Q: How does a binder grip a site that combines an exposed strand edge, a mix of acidic and basic side chains, and a greasy helical patch? The target is an N-terminal domain-containing protein, possibly just one domain of it, and the binder is a nanobody.

Target: METQTTEHKELTKREELRELSKIAKMFQNTSCAEMTINEILIEHFYKSEEHKEFKTLHDWNKEGFKVNKGEKAFLIWGKPKKNQKNENPDKQEPEDETEFYPICFLFSNAQVTKK

Starting nanobody: QVQLVESGGGLVQAGGSLRLSCAASGFTVSDNYMGWYRQAPGKQRELVAAITIGGDAVYADFVKGRFTISRGNAKNTVYLQMNSLSVEDTAVYYCATILFSEDDTYRYMYWGQGTQVTVSS

A model of the two together, with the target as the first chain:
């Protein structure tokens, strides 16, 4: 009897970002010690020949672009509003403090069209 | 339909080598993160190695230097070459990825059935 044995688990956006951040932490601990988790996500997980520049929807709109319908966002950690001190990306601890960090949604140059 | 099928496990003496394969269908391996995980009896599943879309590889501290993750894009397959195996490497090894649902609403983490690696002393 043939059966499909591949298992799956639905992930929330936060769970997805958490899983990717665990792998990014391994990069940080080995070859990317001076990069933040967000920088590793962009440079090693998201960047490709087609996806080279990443900005929020808002920033794309300010530059005269719109995000194409149906495009999937790339996820990074946002800055916590409860901490009003100077920004320190090295203070992000996604595995321990991810519930306190909002998710920031980025779109690449390949996902936008000039207005 | 997404499928991940691990193979290449077996019984091996300490110091020996095995090459695991993960045949993928329903998606393109080179377009996605691919990871190898393992789970020993009574332990939680742990990341062993990962390869990103750009081809960058990373390894857990306990396996760095002994294992190599790679992919064969023509065969849509991911490999884990394991050398210098020890008893502590005994586990079920799984390949995994994260893909979007058919309607792009959610992401799903997929895991194969796993392949048993048993290292005798």

A: It has to match backbone hydrogen bonds, charge and shape together. All structures and outcomes here come from comparing computed models, not from measurement. Each design modifies the template, meaning the best so far. Numbering is sequential along each chain, not by antibody convention.

Q: Does R107N in CDR3 compromise recognition of the target?

A: Yes, predicted recognition suffers. Asparagine keeps the backbone hydrogen bond to target L11 but trades the salt bridge with target E16 for a hydrogen bond, probably a weaker hold.

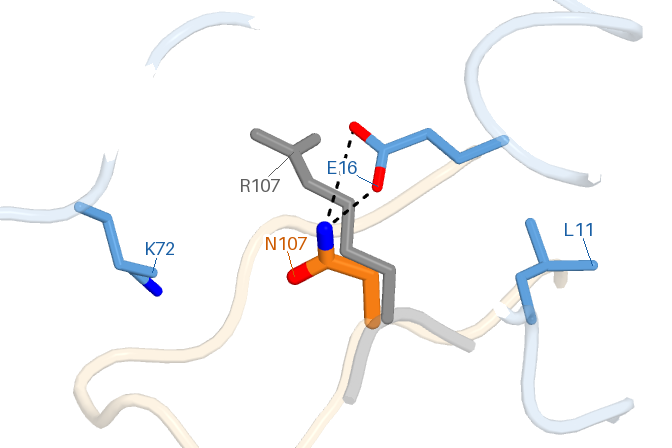
R107N beside target L11, E16 and K72, with the old side chain gray, the new one orange and target residues blue. Throughout, dashed lines are the polar contacts of just the one model drawn; some don't hold up in repeat predictions, and the text doesn't count them.

Q: F100Y in CDR3: keep or toss?

A: Keep; predicted binding improves, making this the template. The ring still rests against target K72, and the added hydroxyl appears to supply a hydrogen bond to target E16. That seemingly outweighs losing binder D104's salt bridge to K72.

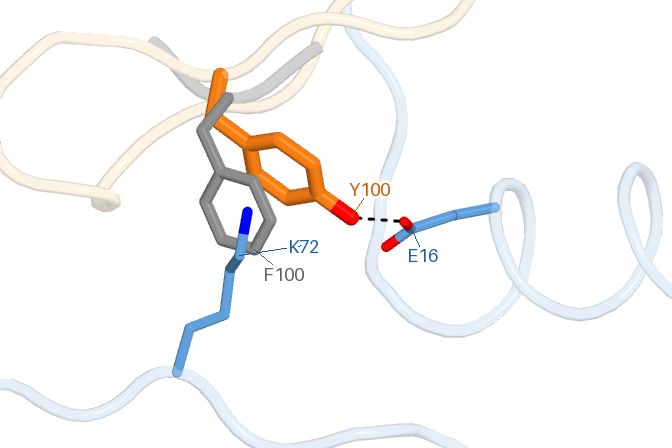
F100Y with target E16 and K72.

Q: Give me a call on Y33F in CDR1: keep, cut, or indifferent?

A: Indifferent; modelled binding is about level, so the template stays. Either ring lies against target L20 and I23, suggesting the hydroxyl adds little.

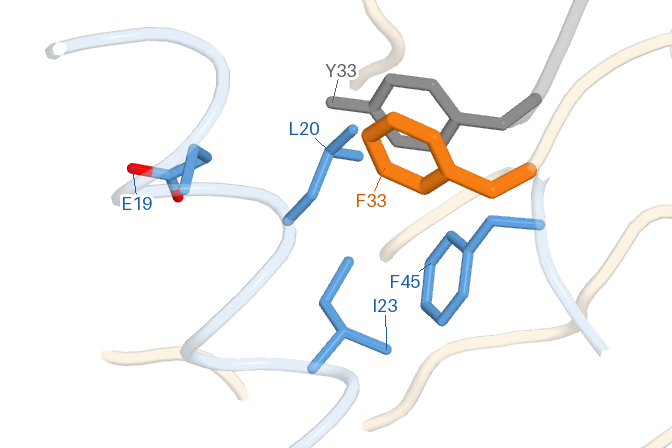
Y33F with target E19, L20, I23 and F45.

Q: Does binding get worse or better with R107G plus Y110F in CDR3?

A: Much worse, the predictions say. In the template, R107 contacts target L11, K13 and E16, while Y110 meets target T6 and H8. The variant cannot be placed reliably, so contacts cannot apportion the blame.

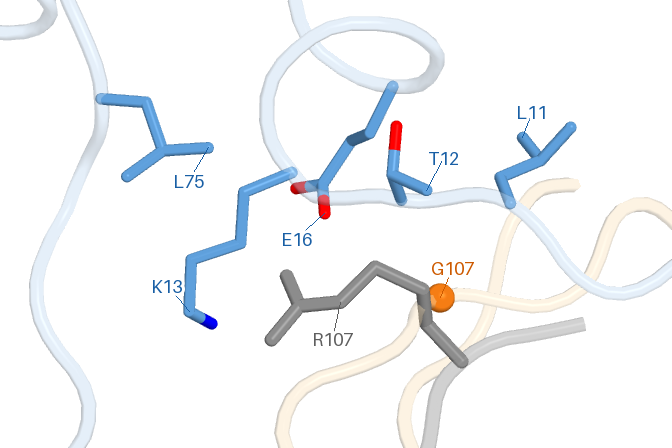
The R107G site with target L11, K13 and E16.

Q: Estimate whether G54S in CDR2 plus M109E in CDR3 improves, impairs, or maintains binding.

A: It is predicted to improve it, and both join the template. Where glycine had no stable contact, serine hydrogen-bonds to target H44, including backbone to backbone. Binder E109 retains the backbone bond to target K9 but sits near the like-charged target E19. Neither mutation is tested alone.

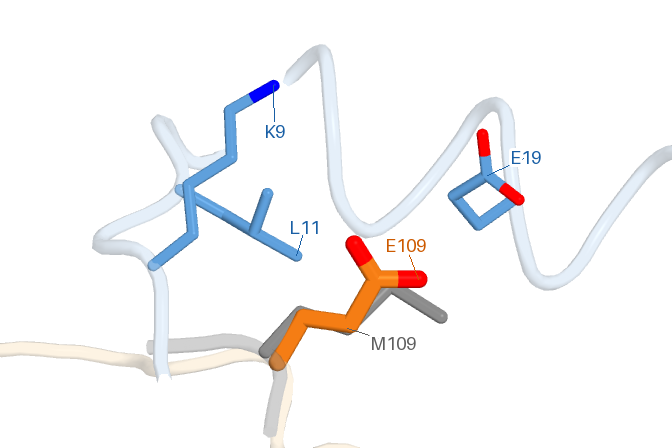
M109E with target K9, L11 and E19.

Q: Does T105D in CDR3 make this a weaker binder?

A: No, predicted binding is essentially unchanged, and the template stays. Threonine had no lasting contact, whereas aspartate forms a salt bridge with target K72. Binder Y100 lets go of target E16, perhaps cancelling the gain.

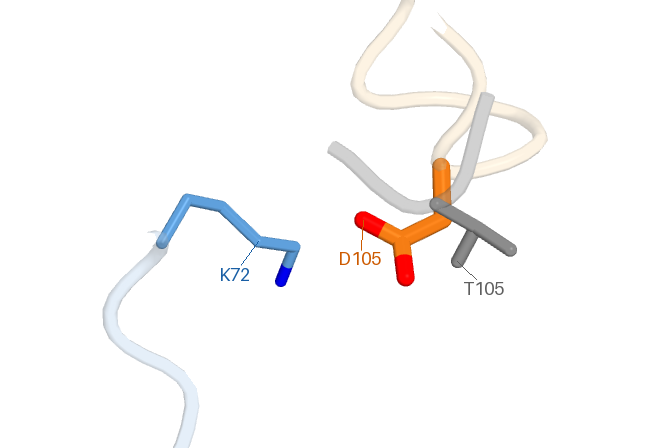
T105D with target K72.

Q: Does T105D together with Y106S compromise recognition?

A: No, computed recognition improves, and this becomes the template. Serine largely gives up tyrosine's contact with target E10, D105 pairs with target K13, and binder S101 and D104 gain backbone hydrogen bonds to target K72. Since T105D alone is neutral, the smaller neighbor may let the loop settle differently.

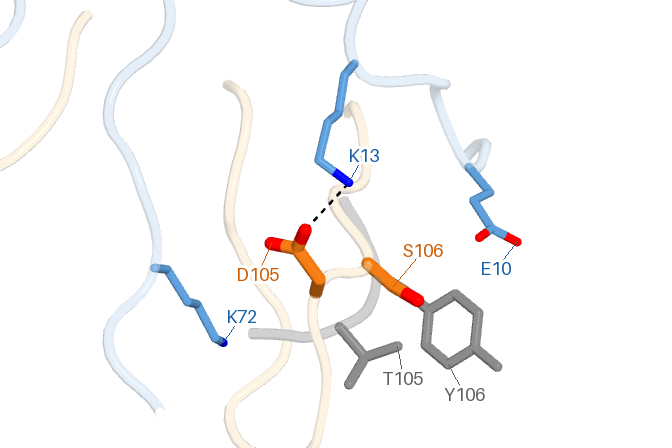
Y106S and T105D with target E10, K13 and K72.

Q: D105W plus Y108D in CDR3: keep or toss?

A: Toss; predicted binding falls sharply. The pair removes the charge that meets target K13 and the ring lying along target H8, K9 and E10. No trustworthy bound arrangement emerges to show new contacts.

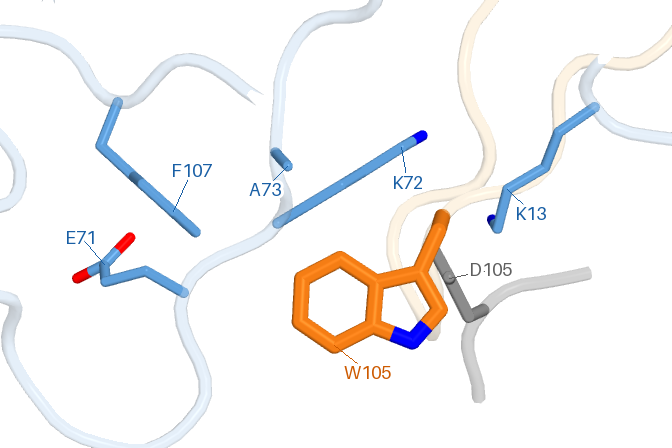
The D105W site with target K13, E71 and K72.

Q: What is your call on E109K?

A: Indifferent; expected binding is flat, so the template keeps E109. Lysine turns a possible repulsion from target E19 into a salt bridge, while the backbone bond to target K9 persists. Charge here seems to matter little.

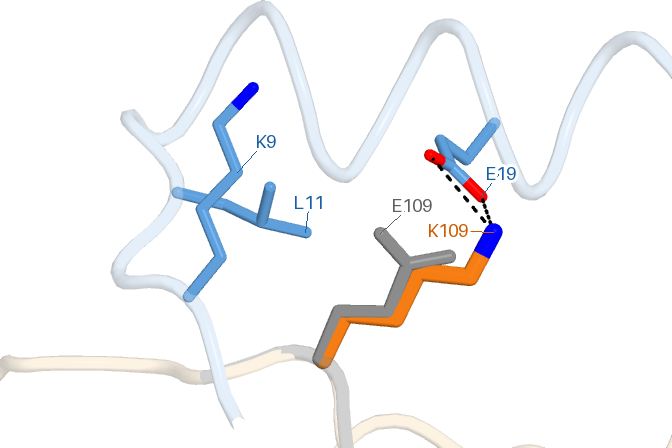
E109K with target K9, L11 and E19.

Q: Is binding worse or better with S101Q plus R107K?

A: Worse, by prediction. Glutamine loses serine's backbone bond to target K72. Lysine preserves the salt bridge to target E16 but not arginine's packing against target L11 and K13. Either loss could contribute.

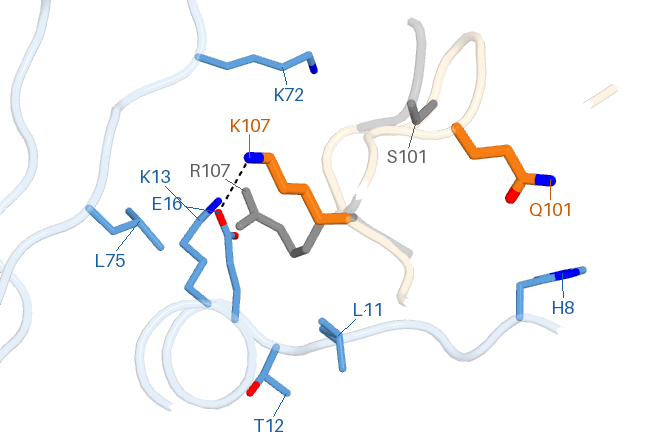
R107K and S101Q with target H8, L11, K13, E16 and K72.

Q: Estimate the effect of D105E plus Y108L.

A: They are expected to impair binding. The longer acid loses the salt bridge to target K13, and leucine reaches only target E10, where tyrosine also covered H8 and K9.

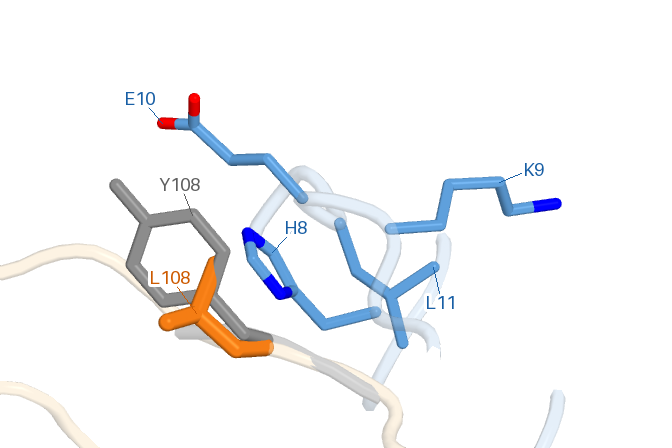
Y108L with target H8, K9 and E10.

Q: Do E102Y and S106Y in CDR3 make a weaker binder?

A: Yes, weaker in the model. Binder position 102 only grazes target K72 either way. Y106 regains target E10, but binder Y100 and S101 lose their hydrogen bonds to target E16 and K72, respectively, suggesting a shifted loop.

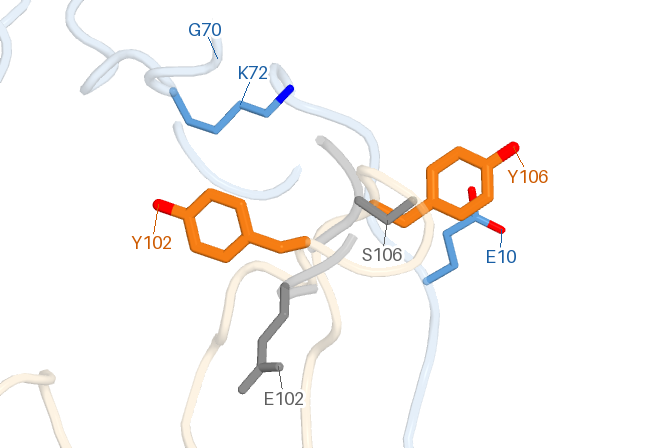
S106Y and E102Y with target E10, G70 and K72.

Q: Does R107H compromise recognition?

A: Yes, predicted recognition drops steeply. Histidine hydrogen-bonds to target E16 in place of the salt bridge and stops packing against target L11 and K13. In CDR2, I53 and S54 also lose backbone bonds to target H44, so the disturbance appears to spread.

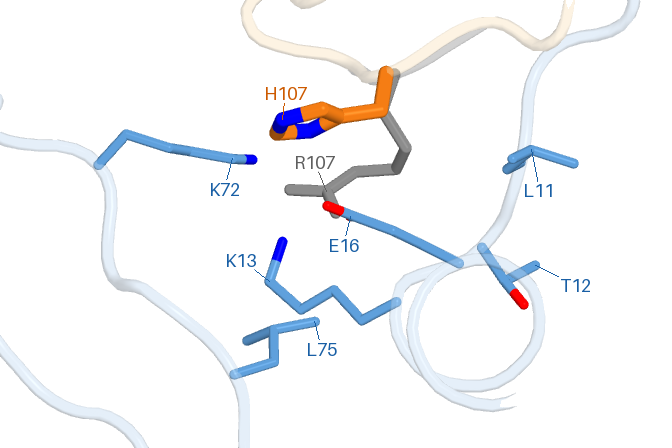
R107H with target L11, K13, E16 and K72.

Q: D56Y plus A57Y in CDR2: keep or toss?

A: Toss; computed binding is far worse. Y56 reaches target C32 but forfeits aspartate's hydrogen bond to target H44, and binder S54 loses its backbone bond there too. Y57, like alanine, only brushes target F27. The added bulk may displace the loop.

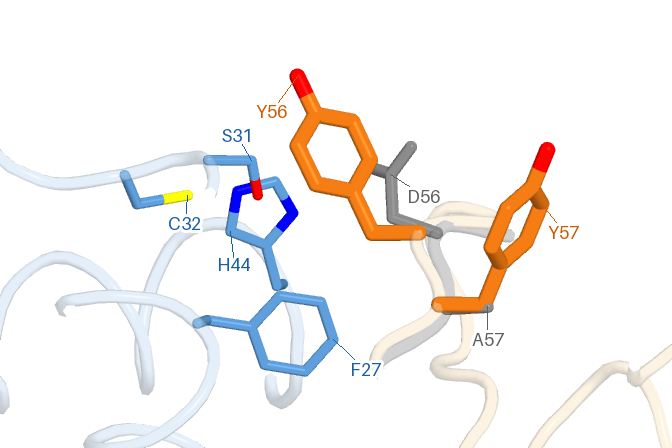
D56Y and A57Y with target F27, C32 and H44.

Q: Give me a call on S54G plus Y108R.

A: Cut; predicted binding is much poorer. Glycine gives up serine's hold on target H44, and binder I53 loses its backbone bond to that residue. Arginine still covers target H8, K9 and E10, though that does not prove it harmless.

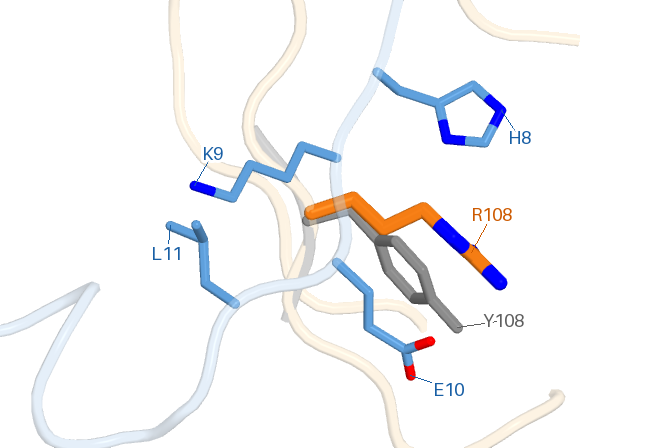
Y108R with target H8, K9 and E10.

Q: Does binding get worse or better with S54T plus S106Y?

A: Far worse, as modelled. Threonine touches target H44 without serine's hydrogen bonds, perhaps hindered by its extra methyl. Y106 leans on target E10, while binder R107 and Y108 lose packing against target L11 and K9, respectively.

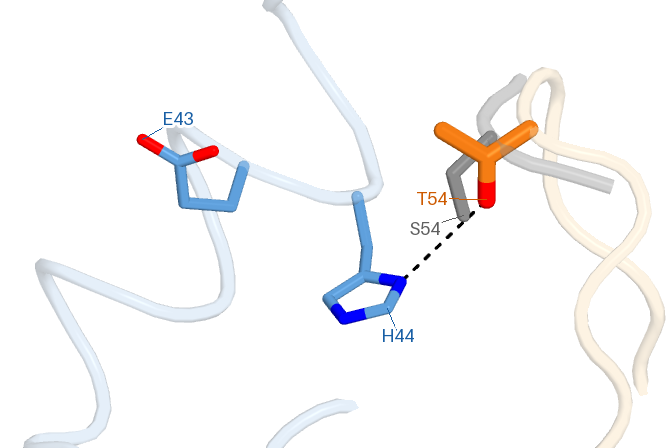
S54T with target E43 and H44.

Q: Estimate whether E102D improves, impairs, or maintains binding.

A: It is predicted to maintain it, and the template stays. Both acids merely skim target K72, so length probably matters little.

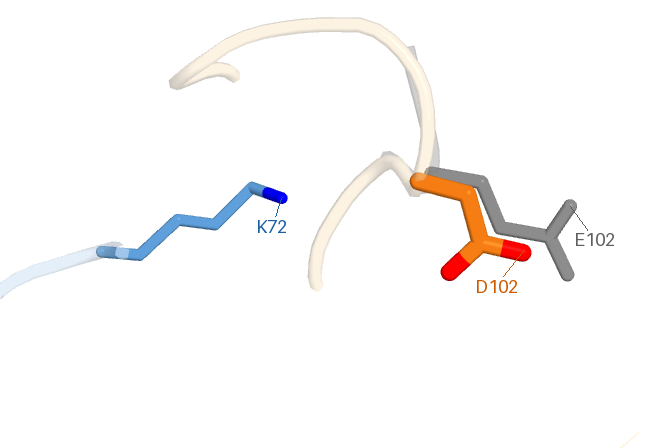
E102D with target K72.

Q: Do R107S and Y108R weaken the binder?

A: Yes, predicted binding is weaker. Serine hydrogen-bonds to target E16 and K72 but cannot form the salt bridge. R108 keeps tyrosine's packing partners, while binder Y100 loses target E16.

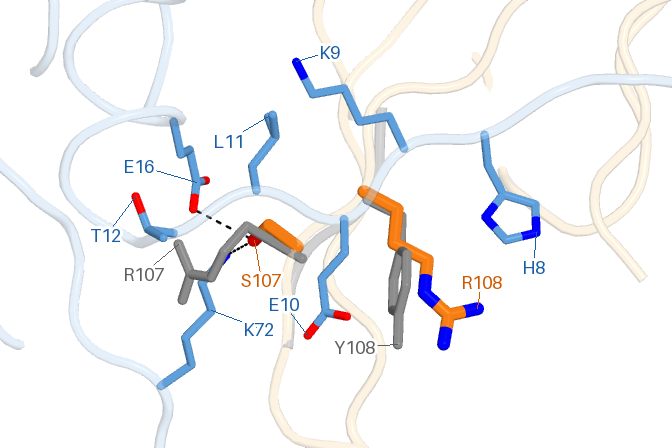
R107S and Y108R with target H8, K9, E10, E16 and K72.

Q: Does S106L plus R107K compromise recognition?

A: Yes, modelled recognition declines. Leucine adds contact with target E10, but lysine again keeps the salt bridge to target E16 without packing against target L11 and K13. Binder Y100 and S101 also lose their hydrogen bonds.

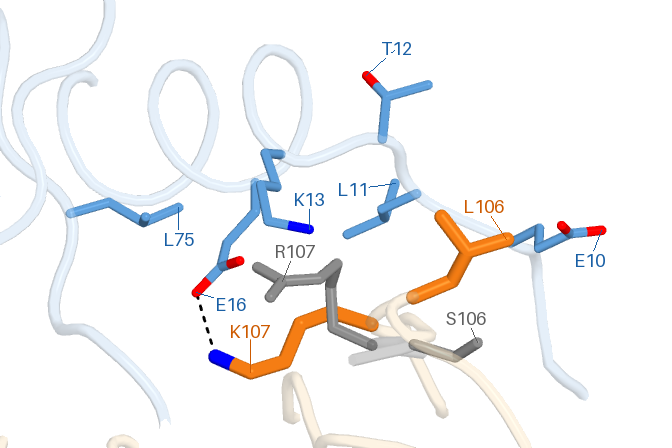
R107K and S106L with target E10, L11, K13 and E16.

Q: Which design is best overall?

A: The one carrying G54S, F100Y, T105D, Y106S and M109E, predicted to bind far better than the start.

Its sequence: QVQLVESGGGLVQAGGSLRLSCAASGFTVSDNYMGWYRQAPGKQRELVAAITISGDAVYADFVKGRFTISRGNAKNTVYLQMNSLSVEDTAVYYCATILYSEDDDSRYEYWGQGTQVTVSS

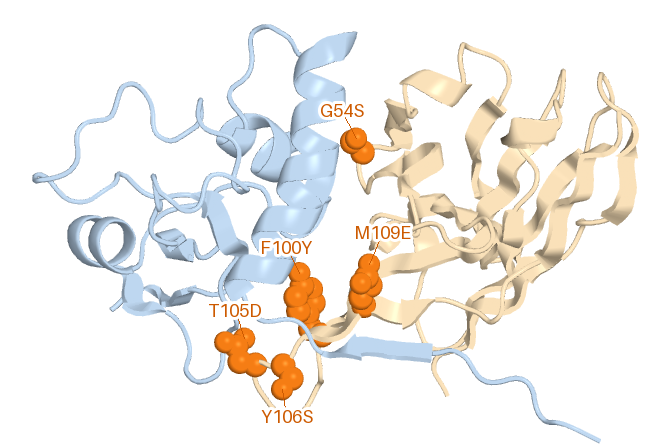
The whole final complex, with the target pale blue, the binder pale orange and side chains that differ from the start as orange spheres.

Q: What does this target want from a binder?

A: The predictions favor backbone pairing from binder positions 107, 109 and 111 to target L11, K9 and E7. Along CDR3, they prefer arginine at 107, apparently for both charge and packing, tyrosine at 100 to reach target E16, and tyrosine at 108 along the strand. They also favor a small serine at 106 beside an aspartate at 105 that meets target K13.

On the helical side, binder Y33, T52 and V58 cover the hydrophobic patch around target I23, F27 and F45, while the compact, polar S54 and D56 hydrogen-bond to target H44.

The binder tolerates phenylalanine at 33, either acid at 102 and either charge at 109. The predictions argue against replacing R107 and, from paired mutations only, against replacing S54 or Y108 or adding bulk at 56, 57, 105 or 106.